A leucine on one of the target's strands sits at the centre of this site, with several side chains of our starting nanobody gathered around it. The target is a thioesterase domain-containing protein from Synergistales, possibly just one domain of it.

Here is the target: MRDEDLAQRLSVSVSTIRLDRALLGVPELRERMRKAVEQARSRLRSLKHEEVMGELLALEPNAWAISVMVPTKEMAFRHTDMVADHHIYSQASSLAVAVVEADLVVTGAARVRFRAPVRIGDKLIARAKVGTHKRNSYIVSVRSKVDEREVFVGKFIVVVLDGEKSA

And here is the starting nanobody: QVQLQESGGGVVGPGGSLRLACAFSGRTFSPSSVAWFRQTPGEERDFVAAITKSDKITSYGDFVEGRFTITRDNAKNTVNLQMNFLKPEDTADYYCAALVRSPRRRASYYWGQGTQVTVSS

The predicted pose of the binder on its target:
């Protein structure tokens, strides 16, 4: 795909596309790509956060939240009872988004560690805590446990797209 | 049309027990999670306990220290909070809250009117 074709699809300049292809990780290019993605997503009006993974157990907006998930066989690797990591991540990520009180949010970045396996039938409890908040960005920490064993830790940068927070 | 009604509050001595009940009603209303919160005048609301609908999985605030038990009867649309070994610090208004998702996918609570628990020496 030529740079001009991609620029039209994303409604950005050709020079922005060329820099992104040539200079990986350049902060200005990363920000422009983020804005282009945000503009495209705002037009979709999707049900983007309607499916919090598992059940939301408790919530204090912009402070903390708790969800629970009991993995089923469909979530496990074939021929094992080990739950695939992306389901564990999905529970944590969706909770991090849900705790931020805003109409439209996306995850900007995440740093995660899978500390122990999760098996079918485990009662997986994820706890999110909101930490630092700067402008439209929230840092949300999520720790997930089965009983007393910590199986997942994540830090998520959640970005509010509508520019205003609801009270 | 959703209504929550707490009951079971009262006055009890230290070390005593009370059983709070939350009845919720409304056509086809069955919240995914029901929680208890408590509040002392002039202070922020404390999370006490919550329970899910499906697997009846529970979580408790740290101050509970194993003294309270939340239970749920989906057929009767009730949630109960058994409170044992009560301390003067447990004196507060206790609120039942039903957690539902809004059309914009943010969860929010429907609140009851509260029931007073007083633990006096």
């Amino acid at each position: 795909m030529r740079d001009e074709d991609l620029a039209q699809r994303l409604s950005v300049s050709v020079s922005t596309i060329r820099l992104d292809r040539a200079l990986l990780g350049v902060p200005e290019l990363r920000e422009r790509m983020r804005k282009a993605v945000e503009q495209a997503r705002s037009r979709l009006r999707s049900l983007k956060h309607e499916e919090v993974m598992g059940e939301l157990l408790a919530l204090e907006p912009n402070a903390w939240a708790i969800s629970v998930m009991v993995p089923t066989k469909e979530m496990a690797f074939r021929h094992t009872d080990m739950v695939a990591d992306h389901h564990i991540y999905s529970q944590a990520s969706s909770l991090a988004v849900a705790v931020v009180e805003a109409d439209l949010v996306v995850t900007g970045a995440a740093r995660v560690r899978f500390r122990a396996p999760v098996r079918i039938g485990d009662k997986l409890i994820a706890r999110a805590k909101v930490g630092t908040h700067k402008r439209n960005s929230y840092i949300v920490s999520v720790r997930s446990k089965v009983d007393e064993r910590e199986v997942f830790v994540g830090k998520f940068i959640v970005v509010v797209l509508d520019g205003e927070k609801s009270a | 049309q959703v209504q929550l009604q707490e009951s079971g509050g009262g006055v009890v001595g230290p070390g005593g027990s009370l059983r709070l009940a939350c009845a919720f009603s409304g056509r086809t209303f069955s919240p995914s999670s029901v929680a208890w919160f408590r509040q002392t005048p002039g202070e922020e609301r404390d999370f006490v306990a919550a329970i899910t609908k499906s697997d009846k999985i529970t979580s408790y605030g740290d101050f509970v220290e194993g003294r309270f038990t939340i239970t749920r009867d989906n057929a009767k649309n009730t949630v109960n909070l058994q409170m044992n070994f009560l301390k003067p610090e447990d004196t507060a208004d206790y609120y039942c809250a039903a957690l539902v998702r809004s059309p914009r996918r943010r969860a929010s609570y429907y609140w009851g009117q509260g029931t007073q628990v007083t633990v006096s020496s």

Every structure and every verdict on binding comes from computation, with no experiment behind it. Numbering runs sequentially along each chain, without an antibody scheme.

That leucine is the target's Leu57. The binder's Ser33, in CDR1, hydrogen-bonds to its backbone, while Ala50, Thr52 and Ser59 of CDR2 lie against it. From CDR3, Leu99 rests on target Leu56 and Ala58, and Tyr109 hydrogen-bonds to the backbone of target Leu59. Each trial mutates the working design, our best so far.

## Trial 1: positions 59, 99, 105

Together, p.Ser59Arg, p.Leu99Asp and p.Arg105Pro are predicted to destabilize the complex, and we discard them. No reliable pose emerges. Aspartate puts a charge where Leu99 meets the nonpolar target residues Leu56 and Ala58, a plausible cost, though any of the three could be responsible.

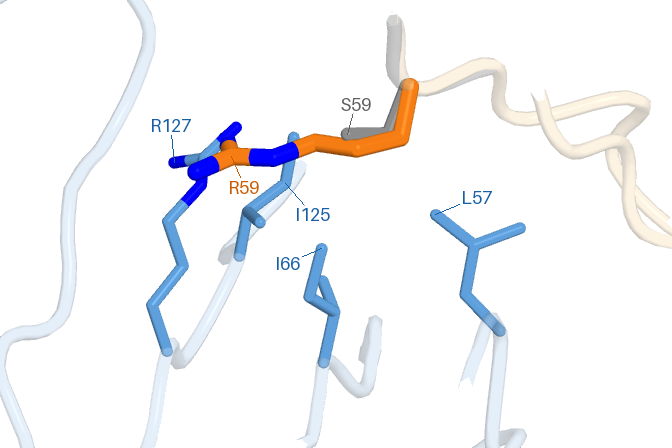
Here p.Ser59Arg is overlaid on the earlier pose, with the old side chain gray, the new one orange, and target Leu57, Ile66, Ile125 and Arg127 blue. Throughout, dashed lines are the polar contacts of just the one model drawn; the discussion ignores those that don't recur across predictions.

## Trial 2: positions 32, 57, 59

With p.Ser32Tyr, p.Ile57Ala and p.Ser59Tyr, predicted affinity falls, so the working design stands. The variant cannot be placed with confidence. Shortening the binder's Ile57 may sacrifice its contact with target Val68 and Lys123, but we cannot separate that from the added bulk of the tyrosines.

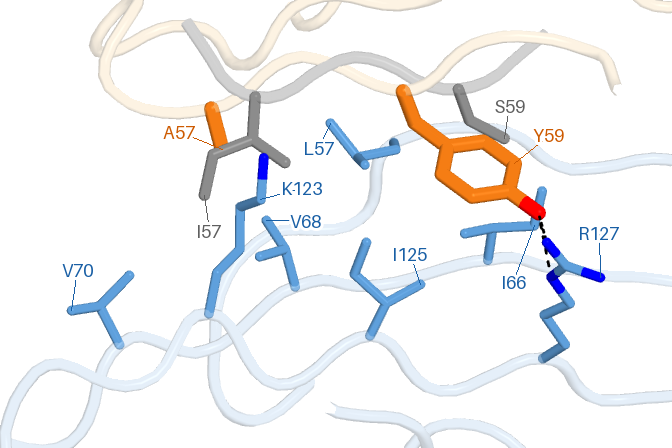
We see p.Ser59Tyr and p.Ile57Ala near target Leu57, Ile66, Val68 and Lys123.

## Trial 3: position 101

On its own, p.Arg101Tyr is predicted to be tolerated, with no gain to carry forward. In CDR3, the arginine only grazes target Glu50, Glu51 and Val52, and the tyrosine only grazes Leu56. One marginal contact seems to replace another.

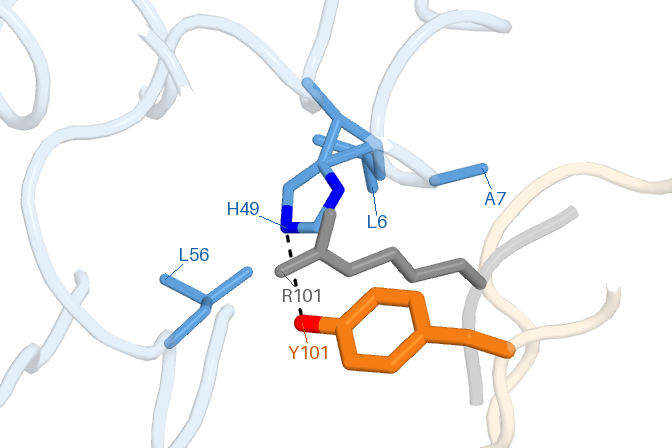
This is p.Arg101Tyr near target His49 and Leu56, with the old binder overlaid on the new pose.

## Trial 4: positions 59, 104, 105

The combination of p.Ser59Tyr, p.Arg104Ser and p.Arg105Gly is predicted to stabilize the complex and becomes the working design. Where Ser59 reaches only target Leu57, the tyrosine also covers Ile66 and Ile125 and hydrogen-bonds to Arg127. A ring with a polar tip suits such a hydrophobic patch beside a charge.

The two CDR3 arginines give up only faint contacts. Elsewhere, the backbone of binder Thr58 gains a hydrogen bond to target Lys123, and Tyr109 settles against target Leu59. This trial alone cannot apportion the credit.

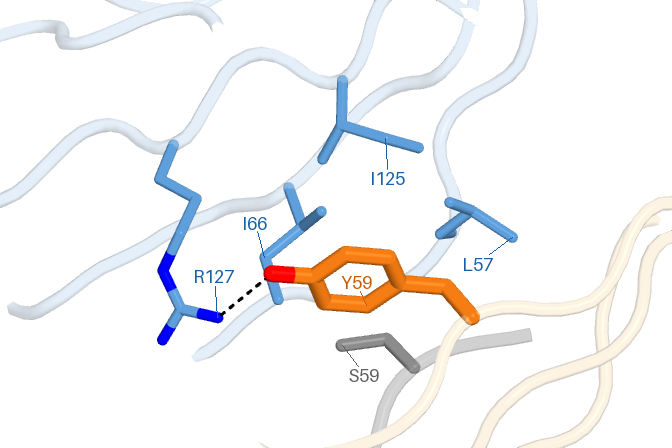
The view shows p.Ser59Tyr among target Leu57, Ile66, Ile125 and Arg127.

## Trial 5: positions 33, 99, 109

A variant carrying p.Ser33Tyr, p.Leu99Phe and p.Tyr109His is expected to be a much weaker binder, and we drop it. It has no dependable pose. All three original residues engage the target strand from Leu56 to Leu59, where larger rings at 33 and 99 may not fit and histidine may fall short of Tyr109's hydrogen bond.

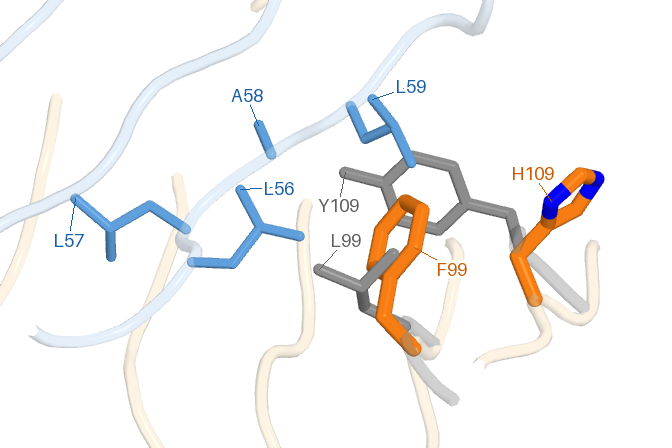
Overlaid on the earlier pose, p.Tyr109His and p.Leu99Phe appear beside target Leu56 through Leu59.

## Trial 6: position 59

When we apply the reversion p.Tyr59Ser, predicted affinity is lower, so the tyrosine stays. Serine still touches target Leu57 and even hydrogen-bonds to Arg127, but contact with Ile66 and Ile125 disappears, as does the Thr58 backbone bond to target Lys123. This isolates position 59 and suggests that the ring's hydrophobic coverage is what counts.

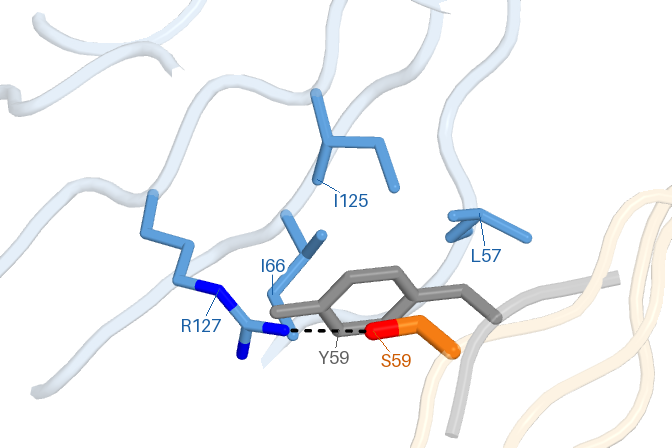
Target Leu57, Ile66, Ile125 and Arg127 surround p.Tyr59Ser.

## Trial 7: positions 50, 99, 106

The set p.Ala50Glu, p.Leu99Glu and p.Arg106His is predicted to be severely damaging and is left behind. No credible pose is found. Ala50 lies on target Leu57, and Leu99 on target Leu56 and Leu59, so the likely problem is burying carboxylates against leucines. Arg106 has little contact to lose.

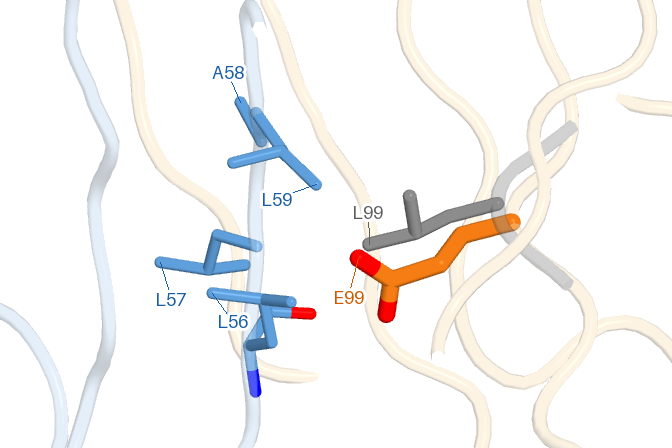
Here p.Leu99Glu is overlaid on the earlier pose beside target Leu56 through Leu59.

## Trial 8: position 57

With p.Ile57Leu, predicted affinity is essentially unchanged, and we keep isoleucine. The binder's new leucine holds on to target Val68 and trades Lys123 for Val70. Either aliphatic shape apparently serves here.

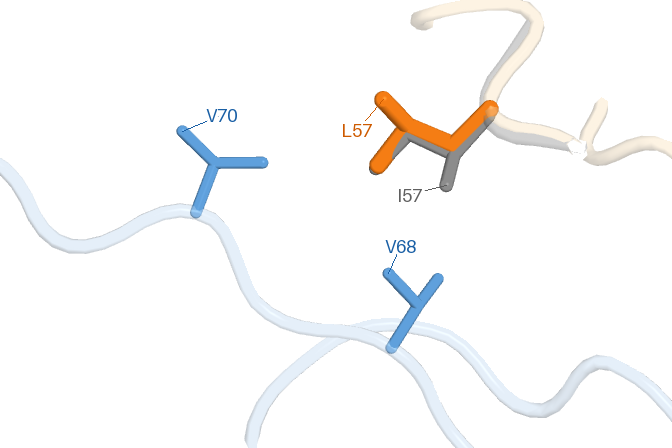
We see p.Ile57Leu by target Val68 and Val70, with the old binder overlaid on the new pose.

## Trial 9: position 33

After p.Ser33Ala, predicted affinity falls sharply, so serine remains. Ser33 hydrogen-bonds to the backbone of target Leu56 and Leu57. Alanine lacks only the hydroxyl, yet no trustworthy pose survives, which suggests that this small polar group anchors the binder to the strand.

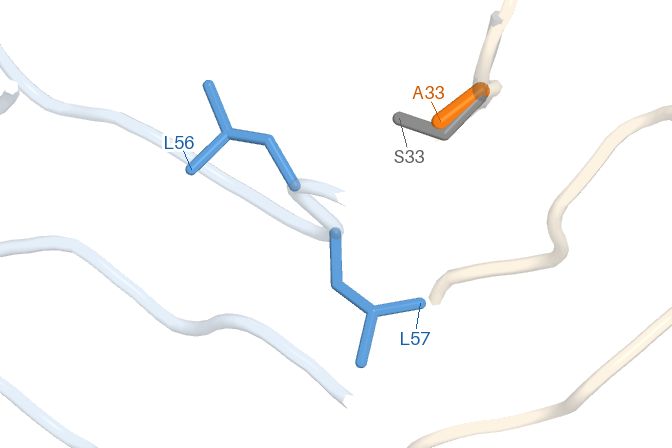
Overlaid on the earlier pose, p.Ser33Ala sits beside target Leu56 and Leu57.

## Trial 10: positions 33, 106

Pairing p.Ser33Asn with p.Arg106Tyr is predicted to destabilize the complex, and neither is kept. The pose shifts. Asparagine retains the hydrogen bond to the backbone of target Leu56 but loses Leu57 altogether. Tyr106 lies against target Ala102 and Asp103, where arginine has only a light touch. That new contact may not repay a poorer fit at 33, though the effects are entangled.

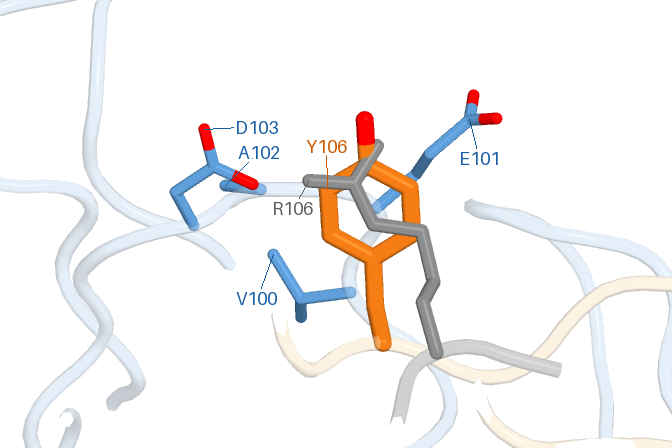
This is p.Arg106Tyr next to target Val100, Glu101, Ala102 and Asp103.

## Trial 11: position 108

The mutation p.Ser108Gly is predicted to be tolerated but brings no advantage, so we pass it over. This CDR3 serine has no consistent target contact, and glycine merely brushes target Leu59.

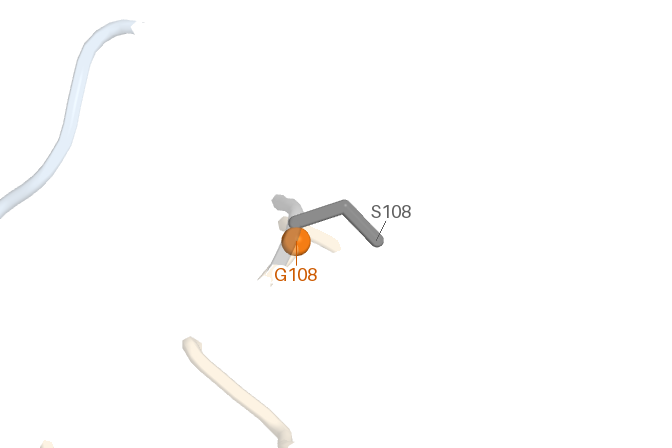
The view shows p.Ser108Gly, with no target residue close enough to draw.

## Trial 12: positions 54, 58

With p.Ser54Thr and p.Thr58Ser in CDR2, predicted affinity rises, giving us a new working design. The contacts do not explain it. Neither new residue steadily touches the target, position 58 loses its backbone bond to target Lys123, and Tyr109 no longer lies against target Leu59.

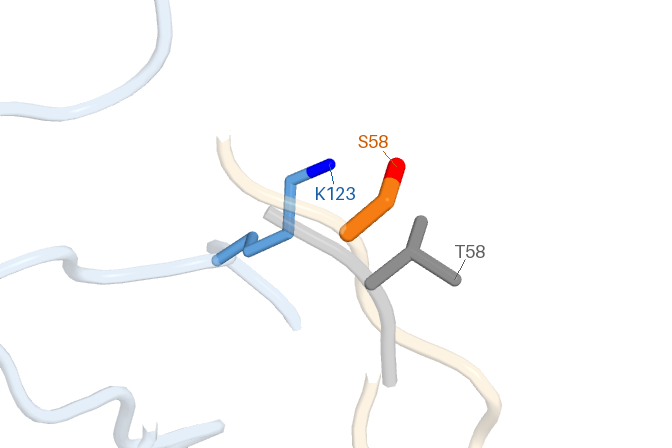
Here p.Thr58Ser appears near target Lys123.

## Trial 13: positions 32, 99, 102

Introducing p.Ser32Phe, p.Leu99Val and p.Ser102Phe is predicted to destabilize the complex greatly, and we move on without them. The pose becomes uncertain. Valine may be too short to reach target Leu56 as Leu99 does, or the phenylalanines may disturb loops where the serines make little or no target contact.

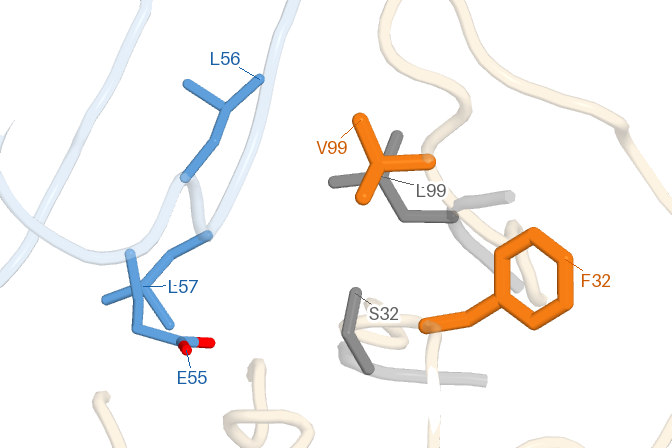
We see p.Leu99Val and p.Ser32Phe near target Glu55, Leu56 and Leu57.

## Trial 14: positions 33, 50, 109

For p.Ser33Gly, p.Ala50Thr and p.Tyr109Phe together, predicted affinity is far lower, so the working design holds. No convincing pose remains. The hydroxyls that can bond to the backbone of target Leu56 and Leu59 are both gone, and threonine may crowd target Leu57. Judging from trial 9, the change at 33 could suffice.

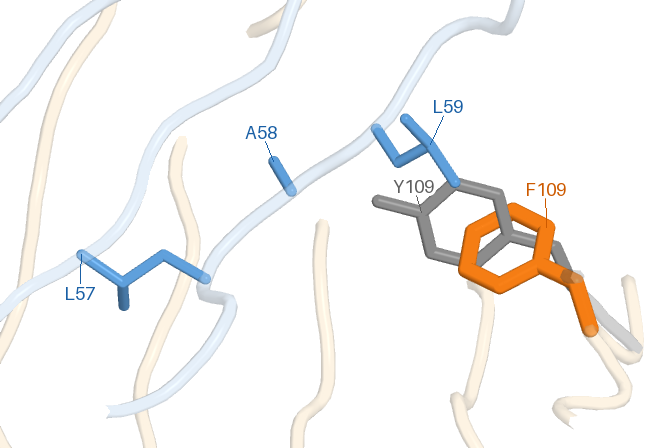
Overlaid on the earlier pose, p.Tyr109Phe faces target Leu57, Ala58 and Leu59.

## Trial 15: position 31

In CDR1, p.Pro31Ile is predicted to be advantageous, and we adopt it. Neither residue makes lasting contact with the target. Removing proline's constraint might help the loop present Ser33, but that is conjecture.

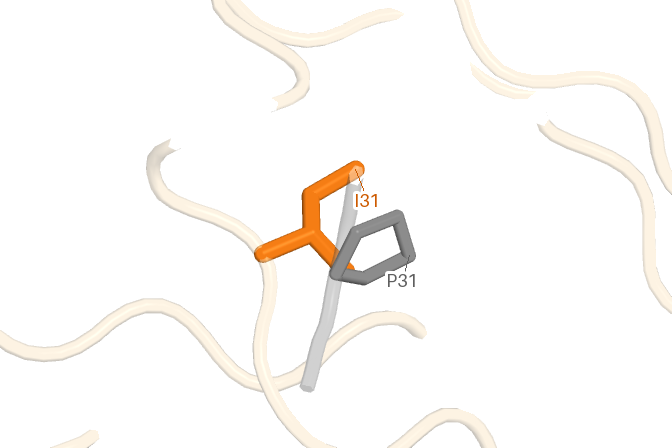
This is p.Pro31Ile, with no target residue near enough to draw.

## Trial 16: position 101

Tried in the present background, p.Arg101Tyr is predicted to stabilize the complex and joins the working design. The arginine has no stable contact, whereas tyrosine rests on His49 and Glu50 in a target loop. The backbone of binder Gly105 now hydrogen-bonds to the backbone of both, and the backbone of Ala107 bonds to His49.

The ring seems to seat CDR3 against this loop. The same mutation is neutral in trial 3, so its value apparently depends on the intervening changes, perhaps including the flexible glycine at 105.

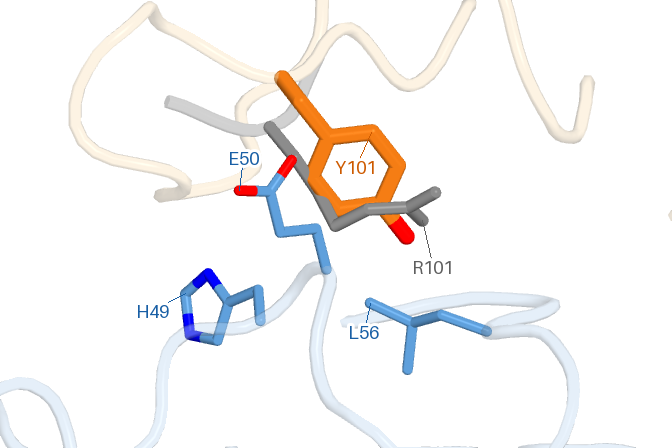
Target His49, Glu50 and Leu56 are drawn around p.Arg101Tyr.

## Trial 17: positions 59, 101, 109

With p.Tyr59Trp, p.Tyr101Leu and p.Tyr109Phe, we expect a far weaker binder and keep all three tyrosines. The variant has no well-defined pose. Tryptophan may be too large for target Ile66 and Ile125, leucine offers no ring to His49, and phenylalanine lacks the hydroxyl for target Leu59's backbone. Any of these could contribute.

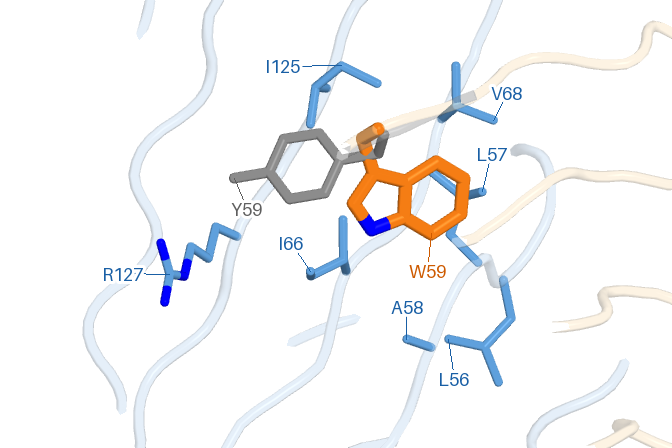
Here p.Tyr59Trp is overlaid on the earlier pose near target Leu57, Ile66, Ile125 and Arg127.

## Trial 18: position 107

The single mutation p.Ala107Asp is predicted to be highly damaging, and alanine stays. Ala107 nestles against target His49 and bonds to it through its backbone, while the aspartate variant cannot be reliably placed. A larger, charged group probably fits poorly in this tight spot near target Glu50.

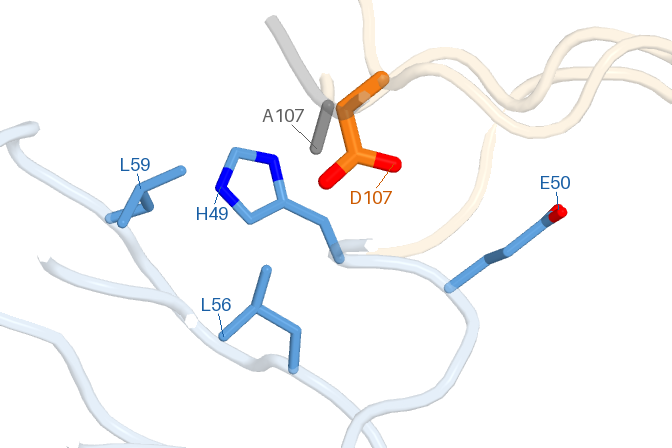
Overlaid on the earlier pose, p.Ala107Asp lies near target His49, Glu50, Leu56 and Leu59.

## What the target asks for

Our best design comes from trial 16 and carries p.Pro31Ile, p.Ser54Thr, p.Thr58Ser, p.Ser59Tyr, p.Arg101Tyr, p.Arg104Ser and p.Arg105Gly. Its predicted affinity is far higher than the starting nanobody's, and its interface is modelled with confidence.

Its sequence is: QVQLQESGGGVVGPGGSLRLACAFSGRTFSISSVAWFRQTPGEERDFVAAITKTDKISYYGDFVEGRFTITRDNAKNTVNLQMNFLKPEDTADYYCAALVYSPSGRASYYWGQGTQVTVSS

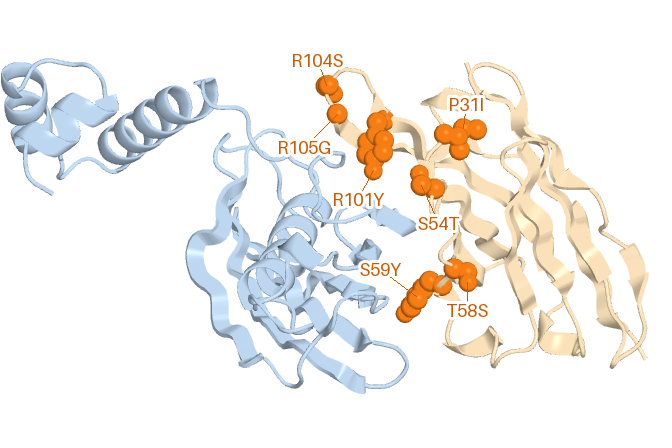
The final complex has the target in pale blue, the binder in pale orange, and side chains that differ from the start as orange spheres.

The predictions favor a binder that grips the target strand from Glu55 to Leu59. Serine at 33 has the clearest support as a small backbone hydrogen-bonding partner. Ala50, Leu99 and Tyr109 also engage this strand and are best retained, although they are only ever mutated in combinations.

On neighbouring strands, the predictions favor tyrosine at 59 over target Ile66 and Ile125, and isoleucine or leucine at 57 against target Val68. At the target's His49 loop, they favor Tyr101 alongside Gly105 and a small Ala107. The final model also places framework Phe37 and Phe47 on target Trp64, with salt bridges from binder Arg45 to target Glu60 and from Arg106 to target Asp103, though no trial isolates these. Ile31, Thr54 and Ser58 come with predicted gains that contacts do not explain.

The clearest things to avoid are losing the hydroxyl at 33, shrinking Tyr59 to serine, and placing aspartate at 107. On less direct evidence, the predictions also discourage charge or extra bulk against the target's central leucines.